The target was a DUF2059 domain-containing protein from Parasphingopyxis, or possibly one domain of it, with this sequence: MLGFAAPAVAQTQATPAPATAAPIDPDRLEAARDLVDIVIPADRREAMVLGMLEPTVQNMEQALLTSPQFAGIIESNPQARQIVLDFLTIERQQSRELLLANLPGLVEATARAYARRFSEREMEDIAEFFETRSGQAYLDGASTVMADPDIAIWQRQMMTESMTRAQTDIAELMRQLAALEGSGSTPQQPRGSVNSYLDAMRGGSEPECVSGDADCAQMDEGTPE

The starting design was a minibinder of 63 residues: FFFFFNLKEYVDSLSDEEKRELYEEFKFVKKKLEEQEKNNGKINVSKFTKKELQLLIVLIIFS

Predicted complex (target, then binder):
């Protein structure tokens, strides 16, 4: 069920994990592992998982690349366009590699979640369904369903709305960080973290230079062709 | 990608000290970008760590 839900791999360190989950009956865990092997068979596992996720990634990238935020950047700073495209290529490759390297962990976590939620009898009945012709057709068609144009429209809309919300949230964050620098709070020695990078984005790459100010012209001229 | 979906929630979970660390890493990324711009405006994204690049992208898109 949750095989495609939020591969929050890039964000898992941002939210503290809840307490350790309850112990699992070994007989239920064995039944759950068998069910996972039917639903995500080892010989097709990589292709099935990637086929479920890649259409979603593509739709989100298309929403970003067609967004008003990105269109404005392309017109004012062609180098920024290439930086974003290179980032998307790197993110796609690294996310793919990370997911594939951690598939055994995903499979085991899924089995443990099933064993906590379902009885042995329920898992046997579910496994029996997935071995039928209709069950196999559902599994075989899952990536095609995820690539459906109606899903793409919905995912683009969600990404567009999320980007609009993020723009507001990032503006508020920059205000908070500036207030902390000017307040009188005593910072500790900085450490590498995602959090310290957001201030550079407000100060270093702000498109305020795109309005034709003489001091800003050099950024537009900084991309040799 | 998913960095943008959870950014506010992530930041709201940080202490003031952690937020100040974020501010300093932003200054570092800005300085690193400025140094690469001197290379005839050519930015080599492979010189950024993944985390640095994520923050640079948020800067570019939402500034």
């Amino acid at each position: 069920m949750l095989g495609f839900a939020a591969p929050a791999v890039a964000q898992t360190q941002a939210t503290p994990a809840p307490a350790t989950a309850a112990p699992i009956d070994p007989d239920r865990l064995e039944a759950a592992r068998d069910l996972v092997d039917i639903v995500i068979p080892a010989d097709r596992r990589e292709a099935m998982v990637l086929g479920m996720l890649e259409p979603t990634v593509q739709n989100m990238e298309q929403a970003l690349l067609t967004s008003p935020q990105f269109a404005g950047i392309i017109e004012s700073n062609p180098q920024a366009r290439q930086i974003v495209l290179d980032f998307l290529t790197i993110e796609r490759q690294q996310s793919r590699e990370l997911l594939l390297a951690n598939l055994p962990g995903l499979v085991e976590a899924t089995a443990r979640a099933y064993a906590r939620r379902f009885s042995e009898r329920e898992m046997e009945d579910i496994a029996e369904f997935f071995e039928t012709r209709s069950g196999q057709a559902y599994l075989d068609g899952a990536s095609t369903v995820m690539a459906d144009p109606d899903i793409a429209i919905w995912q683009r809309q969600m990404m567009t709305e999320s980007m609009t919300r993020a723009q507001t949230d990032i503006a508020e964050l920059m205000r908070q960080l500036a207030a902390l620098e000017g307040s009188g709070s005593t910072p500790q020695q900085p450490r590498g973290s995602v959090n310290s990078y957001l201030d550079a984005m407000r100060g270093g790459s702000e498109p305020e230079c795109v309005s034709g100010d003489a001091d800003c012209a050099q950024m537009d001229e900084g991309t040799p062709e | 990608f998913f960095f943008f979906f959870n950014l506010k929630e992530y930041v709201d979970s940080l202490s003031d000290e952690e937020k100040r660390e974020l501010y300093e890493e932003f200054k570092f990324v800005k300085k690193k970008l400025e140094e690469q711009e001197k290379n005839n405006g050519k930015i080599n994204v492979s010189k950024f760590t993944k985390k640095e690049l994520q923050l640079l992208i948020v800067l570019i898109i939402f500034s």

All structures and binding outcomes described here were computed, and none was measured.

The binder folded into three helices and lay against a largely helical, hydrophobic surface. Its aromatic N-terminus met target M60, M159 and S162, while its second helix ran along target L173, L177 and L180. The following loop and third helix covered target I83 and F87, and binder F62 rested among target M163, A166, Q167 and I170.

The first mutant changed E to L at position 52, a third-helix residue with no steady target contact. The binder's predicted grip was greatly loosened. No reliable pose emerged, so the contacts could not explain the loss.

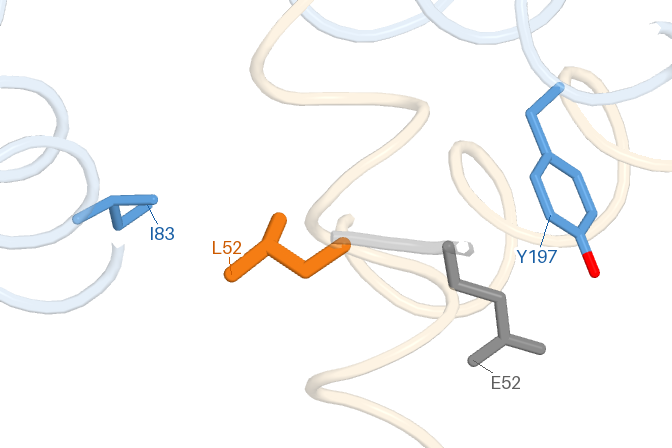
E to L at position 52 on the earlier pose, with the old side chain gray, the new one orange, and target I83 and Y197 blue. Throughout, dashed lines are the polar contacts of just the one model drawn; only those that persist from model to model count as bonds in the text.

In the second helix, E to W at position 25 replaced another glutamate without a lasting partner. This mutant was predicted to bind less well than the best design so far, still the starting one. It could not be placed with confidence, leaving the cause open.

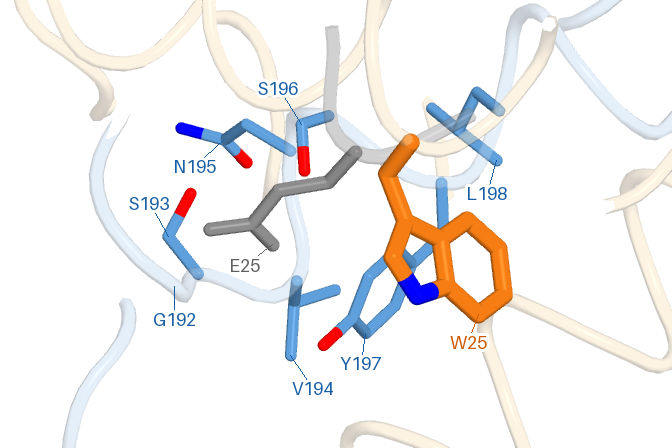
E to W at position 25 on the earlier pose, near target V194 and Y197.

L to V at position 22 shortened a second-helix side chain that lay against target L173. The mutant was a weaker predicted binder, and its placement was uncertain. Valine has less reach than leucine and suits helices less well, and either could have mattered.

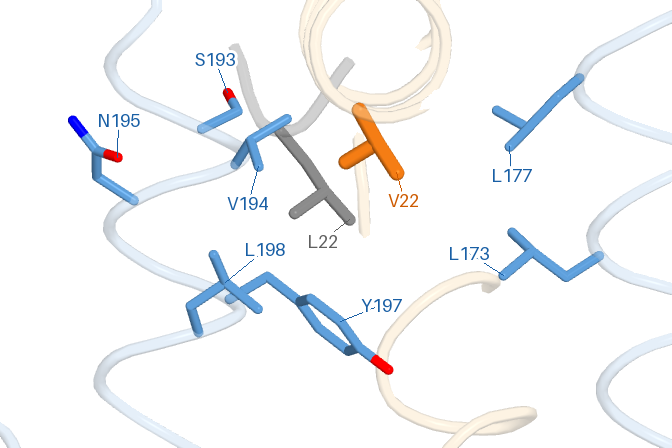
L to V at position 22, with target L173, L177 and V194.

E to F at position 25 put a different ring in place of the unpartnered glutamate. What followed was steady predicted binding, and the mutation was not kept. F25 met target Y197, but the pose shifted and binder K8, D16 and K19 lost contacts, perhaps cancelling the gain.

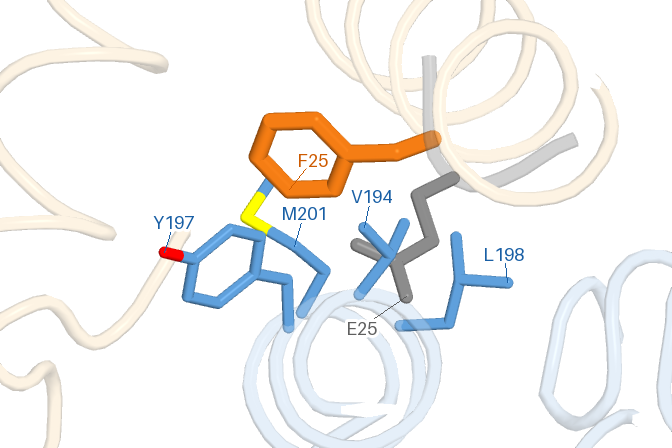
E to F at position 25 in the new pose, with target Y197 and L198.

E to F at position 52 was evaluated next, again replacing a glutamate with no steady contact. This mutant was computed to bind far more weakly and had no dependable pose. Both hydrophobic replacements had fared badly, suggesting that charge or polarity mattered here.

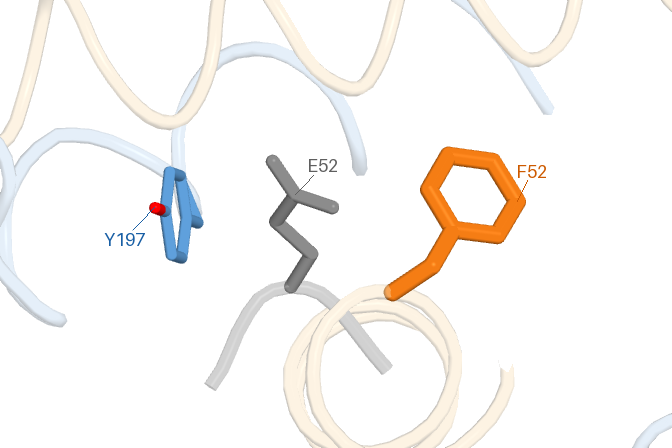
E to F at position 52 on the earlier pose, near target Y197.

Next door, K to F at position 51 replaced a lysine that also lacked a steady partner. Predicted affinity went up sharply, and this became the best design so far. F51 packed against target N195 and L198, and in the shifted pose binder F4 and F5 gained target M163 and A166, although some other contacts were lost. The ring probably covered nonpolar surface that the flexible, charged lysine had left unused.

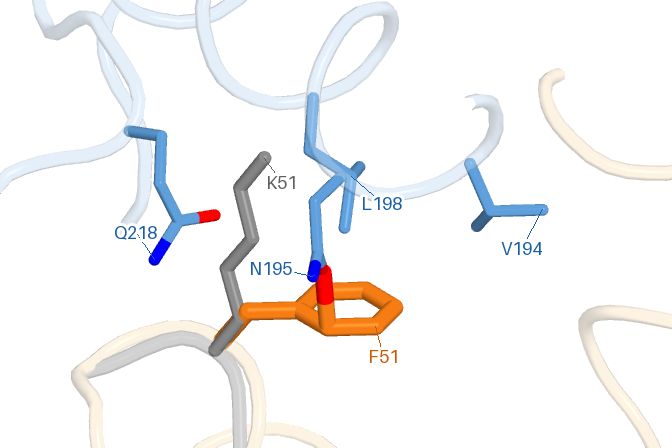
K to F at position 51 in the new pose, with target V194, N195 and L198.

With F51 in place, the binder was altered by F to Y at position 5, where the first-helix ring nestled among target M159, S162, M163 and A166. Its predicted hold was loosened. The pose moved, and Y5 only grazed target R165. The added hydroxyl may have been hard to bury in this mostly nonpolar site.

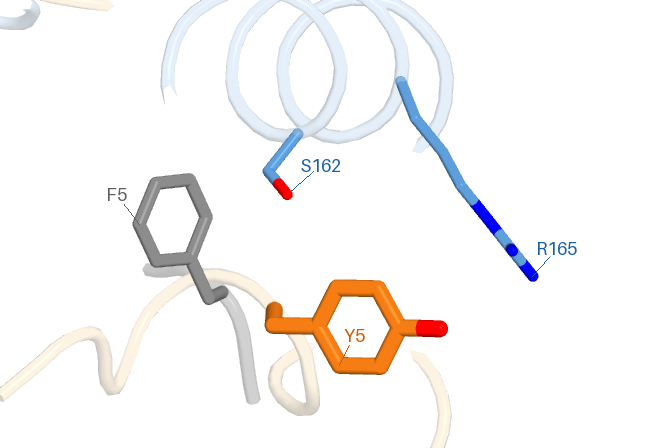
F to Y at position 5 in the new pose, with target S162 and R165.

Another mutant combined K to R at position 42, L to E at position 56 and I to F at position 61. The loop lysine had brushed target Q79, while the third-helix leucine and isoleucine had touched target I83 and L64, respectively. Predicted binding was severely impaired, with no trustworthy pose. A charge beside target I83 was a plausible cause, but the mutations could not be judged separately.

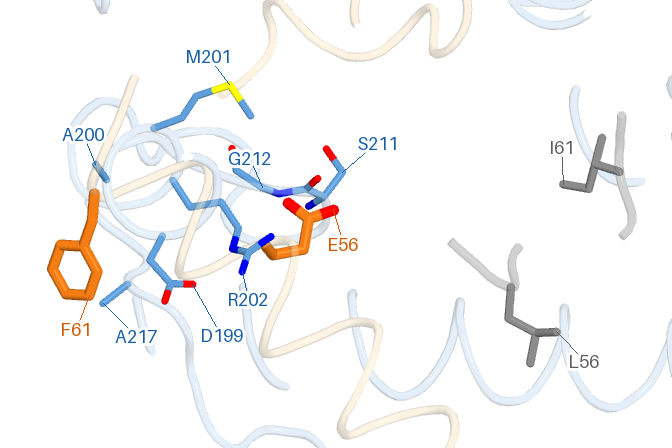
L to E at position 56 and I to F at position 61 on the earlier pose, with target M201 and R202.

K to R at position 50 changed a third-helix lysine that formed a salt bridge with target E91 but lay against the like-charged target R202. In predicted binding, the mutant was no different from the best design so far, and it was set aside. R50 kept the bridge and hydrogen-bonded to target Q94, while binder F51 slipped off target L198, possibly an even trade.

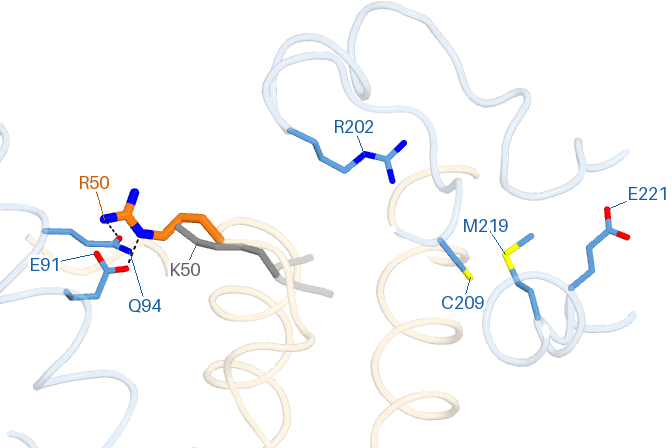
K to R at position 50, with target E91, Q94 and R202.

K to R at position 50 was then joined by F to L at position 5 and Q to L at position 54. The lysine had paired with target E91, the phenylalanine had occupied the site around target M163, and the third-helix glutamine had lain on target F87. The result was much looser predicted binding and no reliable pose. Since R50 alone had been neutral, suspicion fell on either leucine or on the combination.

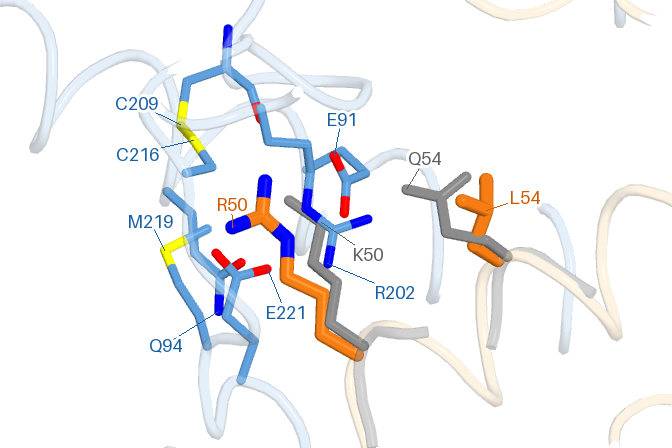
K to R at position 50 and Q to L at position 54 on the earlier pose, with target E91, Q94 and R202.

K to P at position 19 replaced a second-helix lysine that leaned on target L177 and L180. This mutant was predicted to bind much more weakly and could not be positioned confidently. Proline lacks a backbone amide hydrogen and may have distorted the helix, besides removing the lysine's reach.

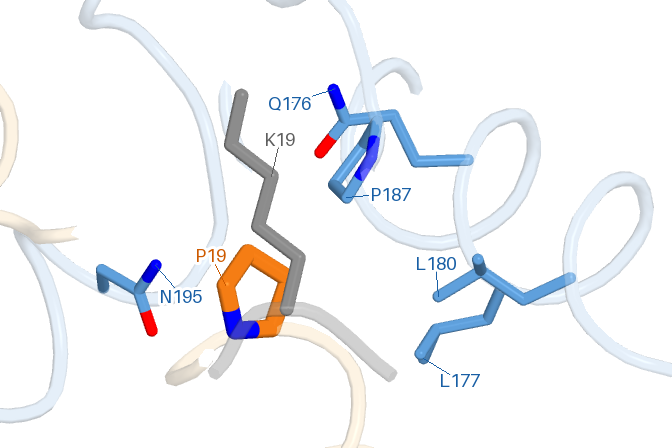
K to P at position 19, with target Q176, L177 and L180.

F to T at position 1, V to I at position 11 and F to W at position 28 came together. Binder F1 had covered target V57, M60 and E61, V11 had touched target L173, and F28 had no steady partner. Predicted affinity fell steeply. I11 kept its contact and W28 found none, while T1 only skimmed target L2 and V57 in a shifted pose. Lost hydrophobic cover at the N-terminus may have contributed, though it was not tested alone.

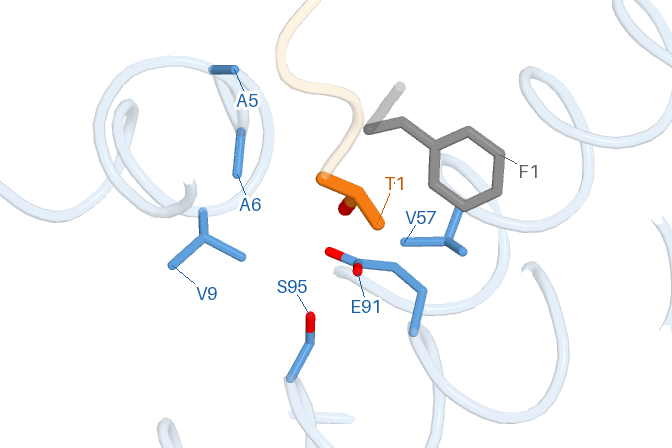
F to T at position 1 in the new pose, with target V9 and V57.

The binder was next altered by I to L at position 61, where the isoleucine touched target L64. Its predicted grip was tightened, making this the best design so far. L61 retained target L64 and also reached target Q69. Leucine branches farther from the backbone, which probably suited both the site and the end of the helix.

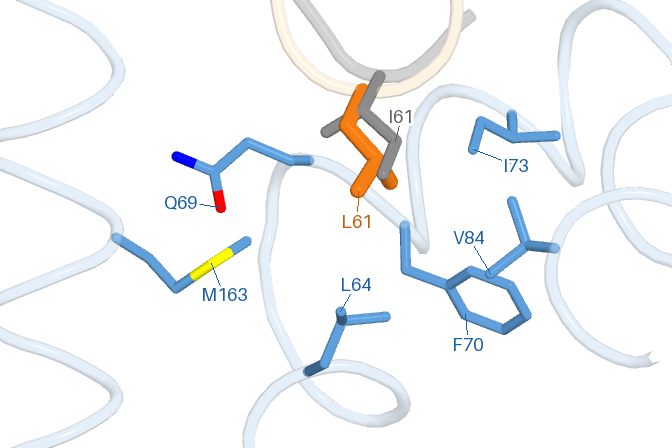
I to L at position 61, with target L64, Q69, F70 and I73.

On that background, Q to F at position 54 removed a glutamine that lay on target F87 and now hydrogen-bonded to target E91. The mutant was greatly impaired in predicted binding. F54 found no steady partner, the pose changed, and binder F2 and F5 left target M159. The site seemed to favor a side chain that could both pack and hydrogen-bond.

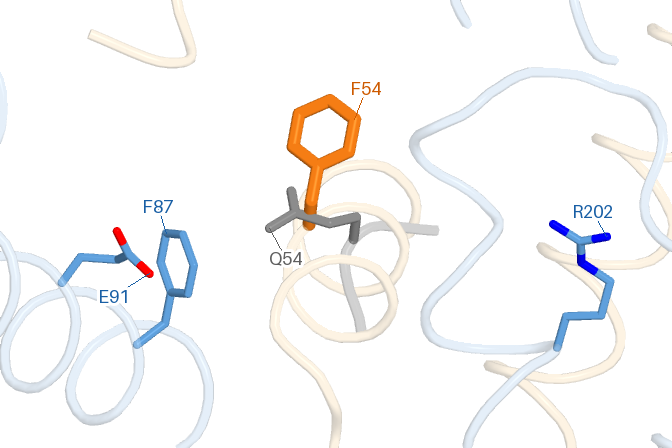
Q to F at position 54, with target F87, E91 and R202.

F to Y at position 28 added a hydroxyl to a second-helix ring that by now touched target M219. The mutant's predicted binding matched that of the best design so far, and it was not retained. Y28 met target P224 instead, suggesting a loose, tolerant contact with the target's tail.

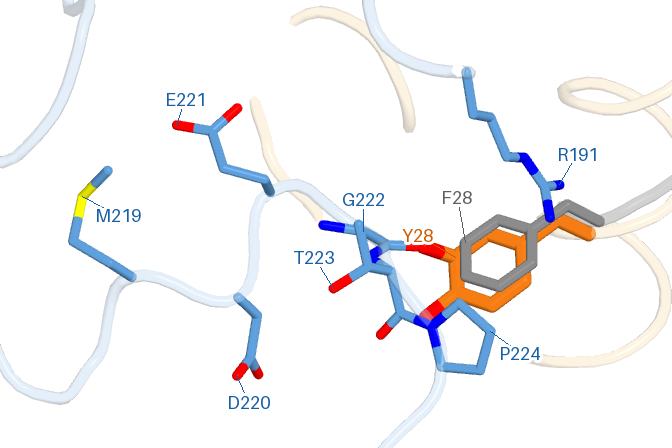
F to Y at position 28, with target M219 and P224.

One mutant brought together F to L at position 1, E to R at position 24 and L to Q at position 53. Binder F1 had touched target M60, E24 had sat near the like-charged target E181, and L53 had lain on target F87. Tighter binding was predicted, and all three were carried into the new best design so far. In an adjusted pose, L1 met target V57 and M60, R24 reached target P187, and Q53 stayed on target F87. Relief of charge repulsion may have helped, but no mutation could be credited individually.

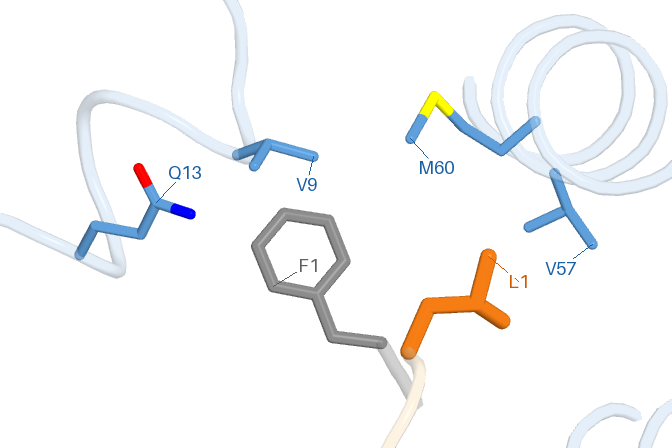
F to L at position 1, with target V57 and M60.

R to K at position 24 then replaced the arginine resting on target P187. This mutant was computed to bind about as strongly, so the arginine stayed. K24 made no steady contact, which suggested that touching target P187 mattered little. Both residues avoided a negative charge near target E181.

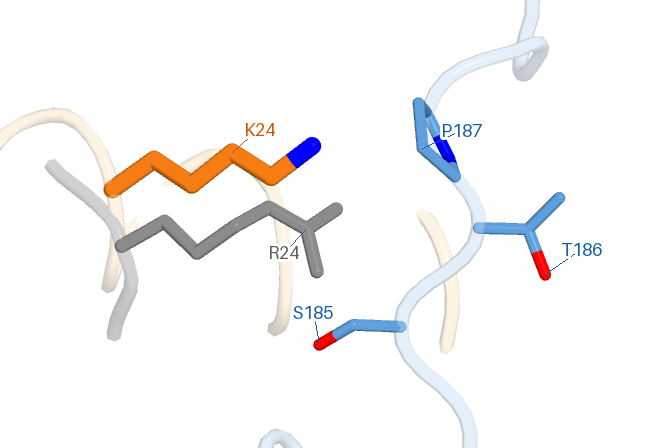
R to K at position 24, with target S185, T186 and P187.

F to M at position 5 exchanged the ring among target M159, S162, M163 and A166 for a flexible chain. Predicted affinity stayed level, and the phenylalanine was kept. M5 settled against target M60 and M159, while binder F4 gained target L64 and M159. Nonpolar repacking apparently made up for the missing ring.

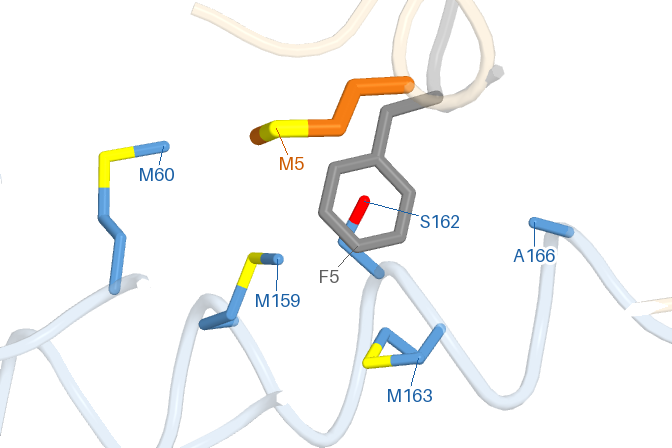
F to M at position 5, with target M60, M159 and M163.

The best design overall carried L1, R24, F51, Q53 and L61. It had a confidently modelled interface and was predicted to bind far better than the start: LFFFFNLKEYVDSLSDEEKRELYREFKFVKKKLEEQEKNNGKINVSKFTKFEQQLLIVLILFS

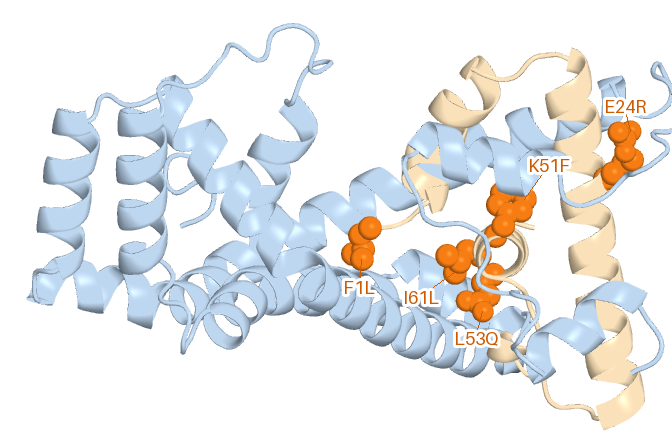
The final complex, with the target pale blue, the binder pale orange and the side chains that differ from the start as orange spheres.

For this target, the predictions favored broad hydrophobic coverage with selected polar residues retained. The clearest gains came from phenylalanine at binder position 51, against target V194, N195 and L198, and leucine at 61, finally against target F70 and I73. Position 5 accepted phenylalanine or methionine near target M159, and position 22 preferred leucine to valine. Nonpolar binder residues 43, 45, 56, 57 and 60 covered the target helix bearing I83 and F87, while binder F2, L7, F26 and F62 extended the packing, though none was varied alone.

Among polar binder positions, the predictions favored glutamine at 54 and glutamate at 52, which in the final model paired with target R191. Lysine and arginine served equally at both 24 and 50. They argued against proline at 19, tyrosine at 5, tryptophan at 25, phenylalanine at 54, and leucine or phenylalanine at 52. A residue without a steady contact was therefore not necessarily free to change: the same ring that was favored at position 51 was strongly disfavored one position along.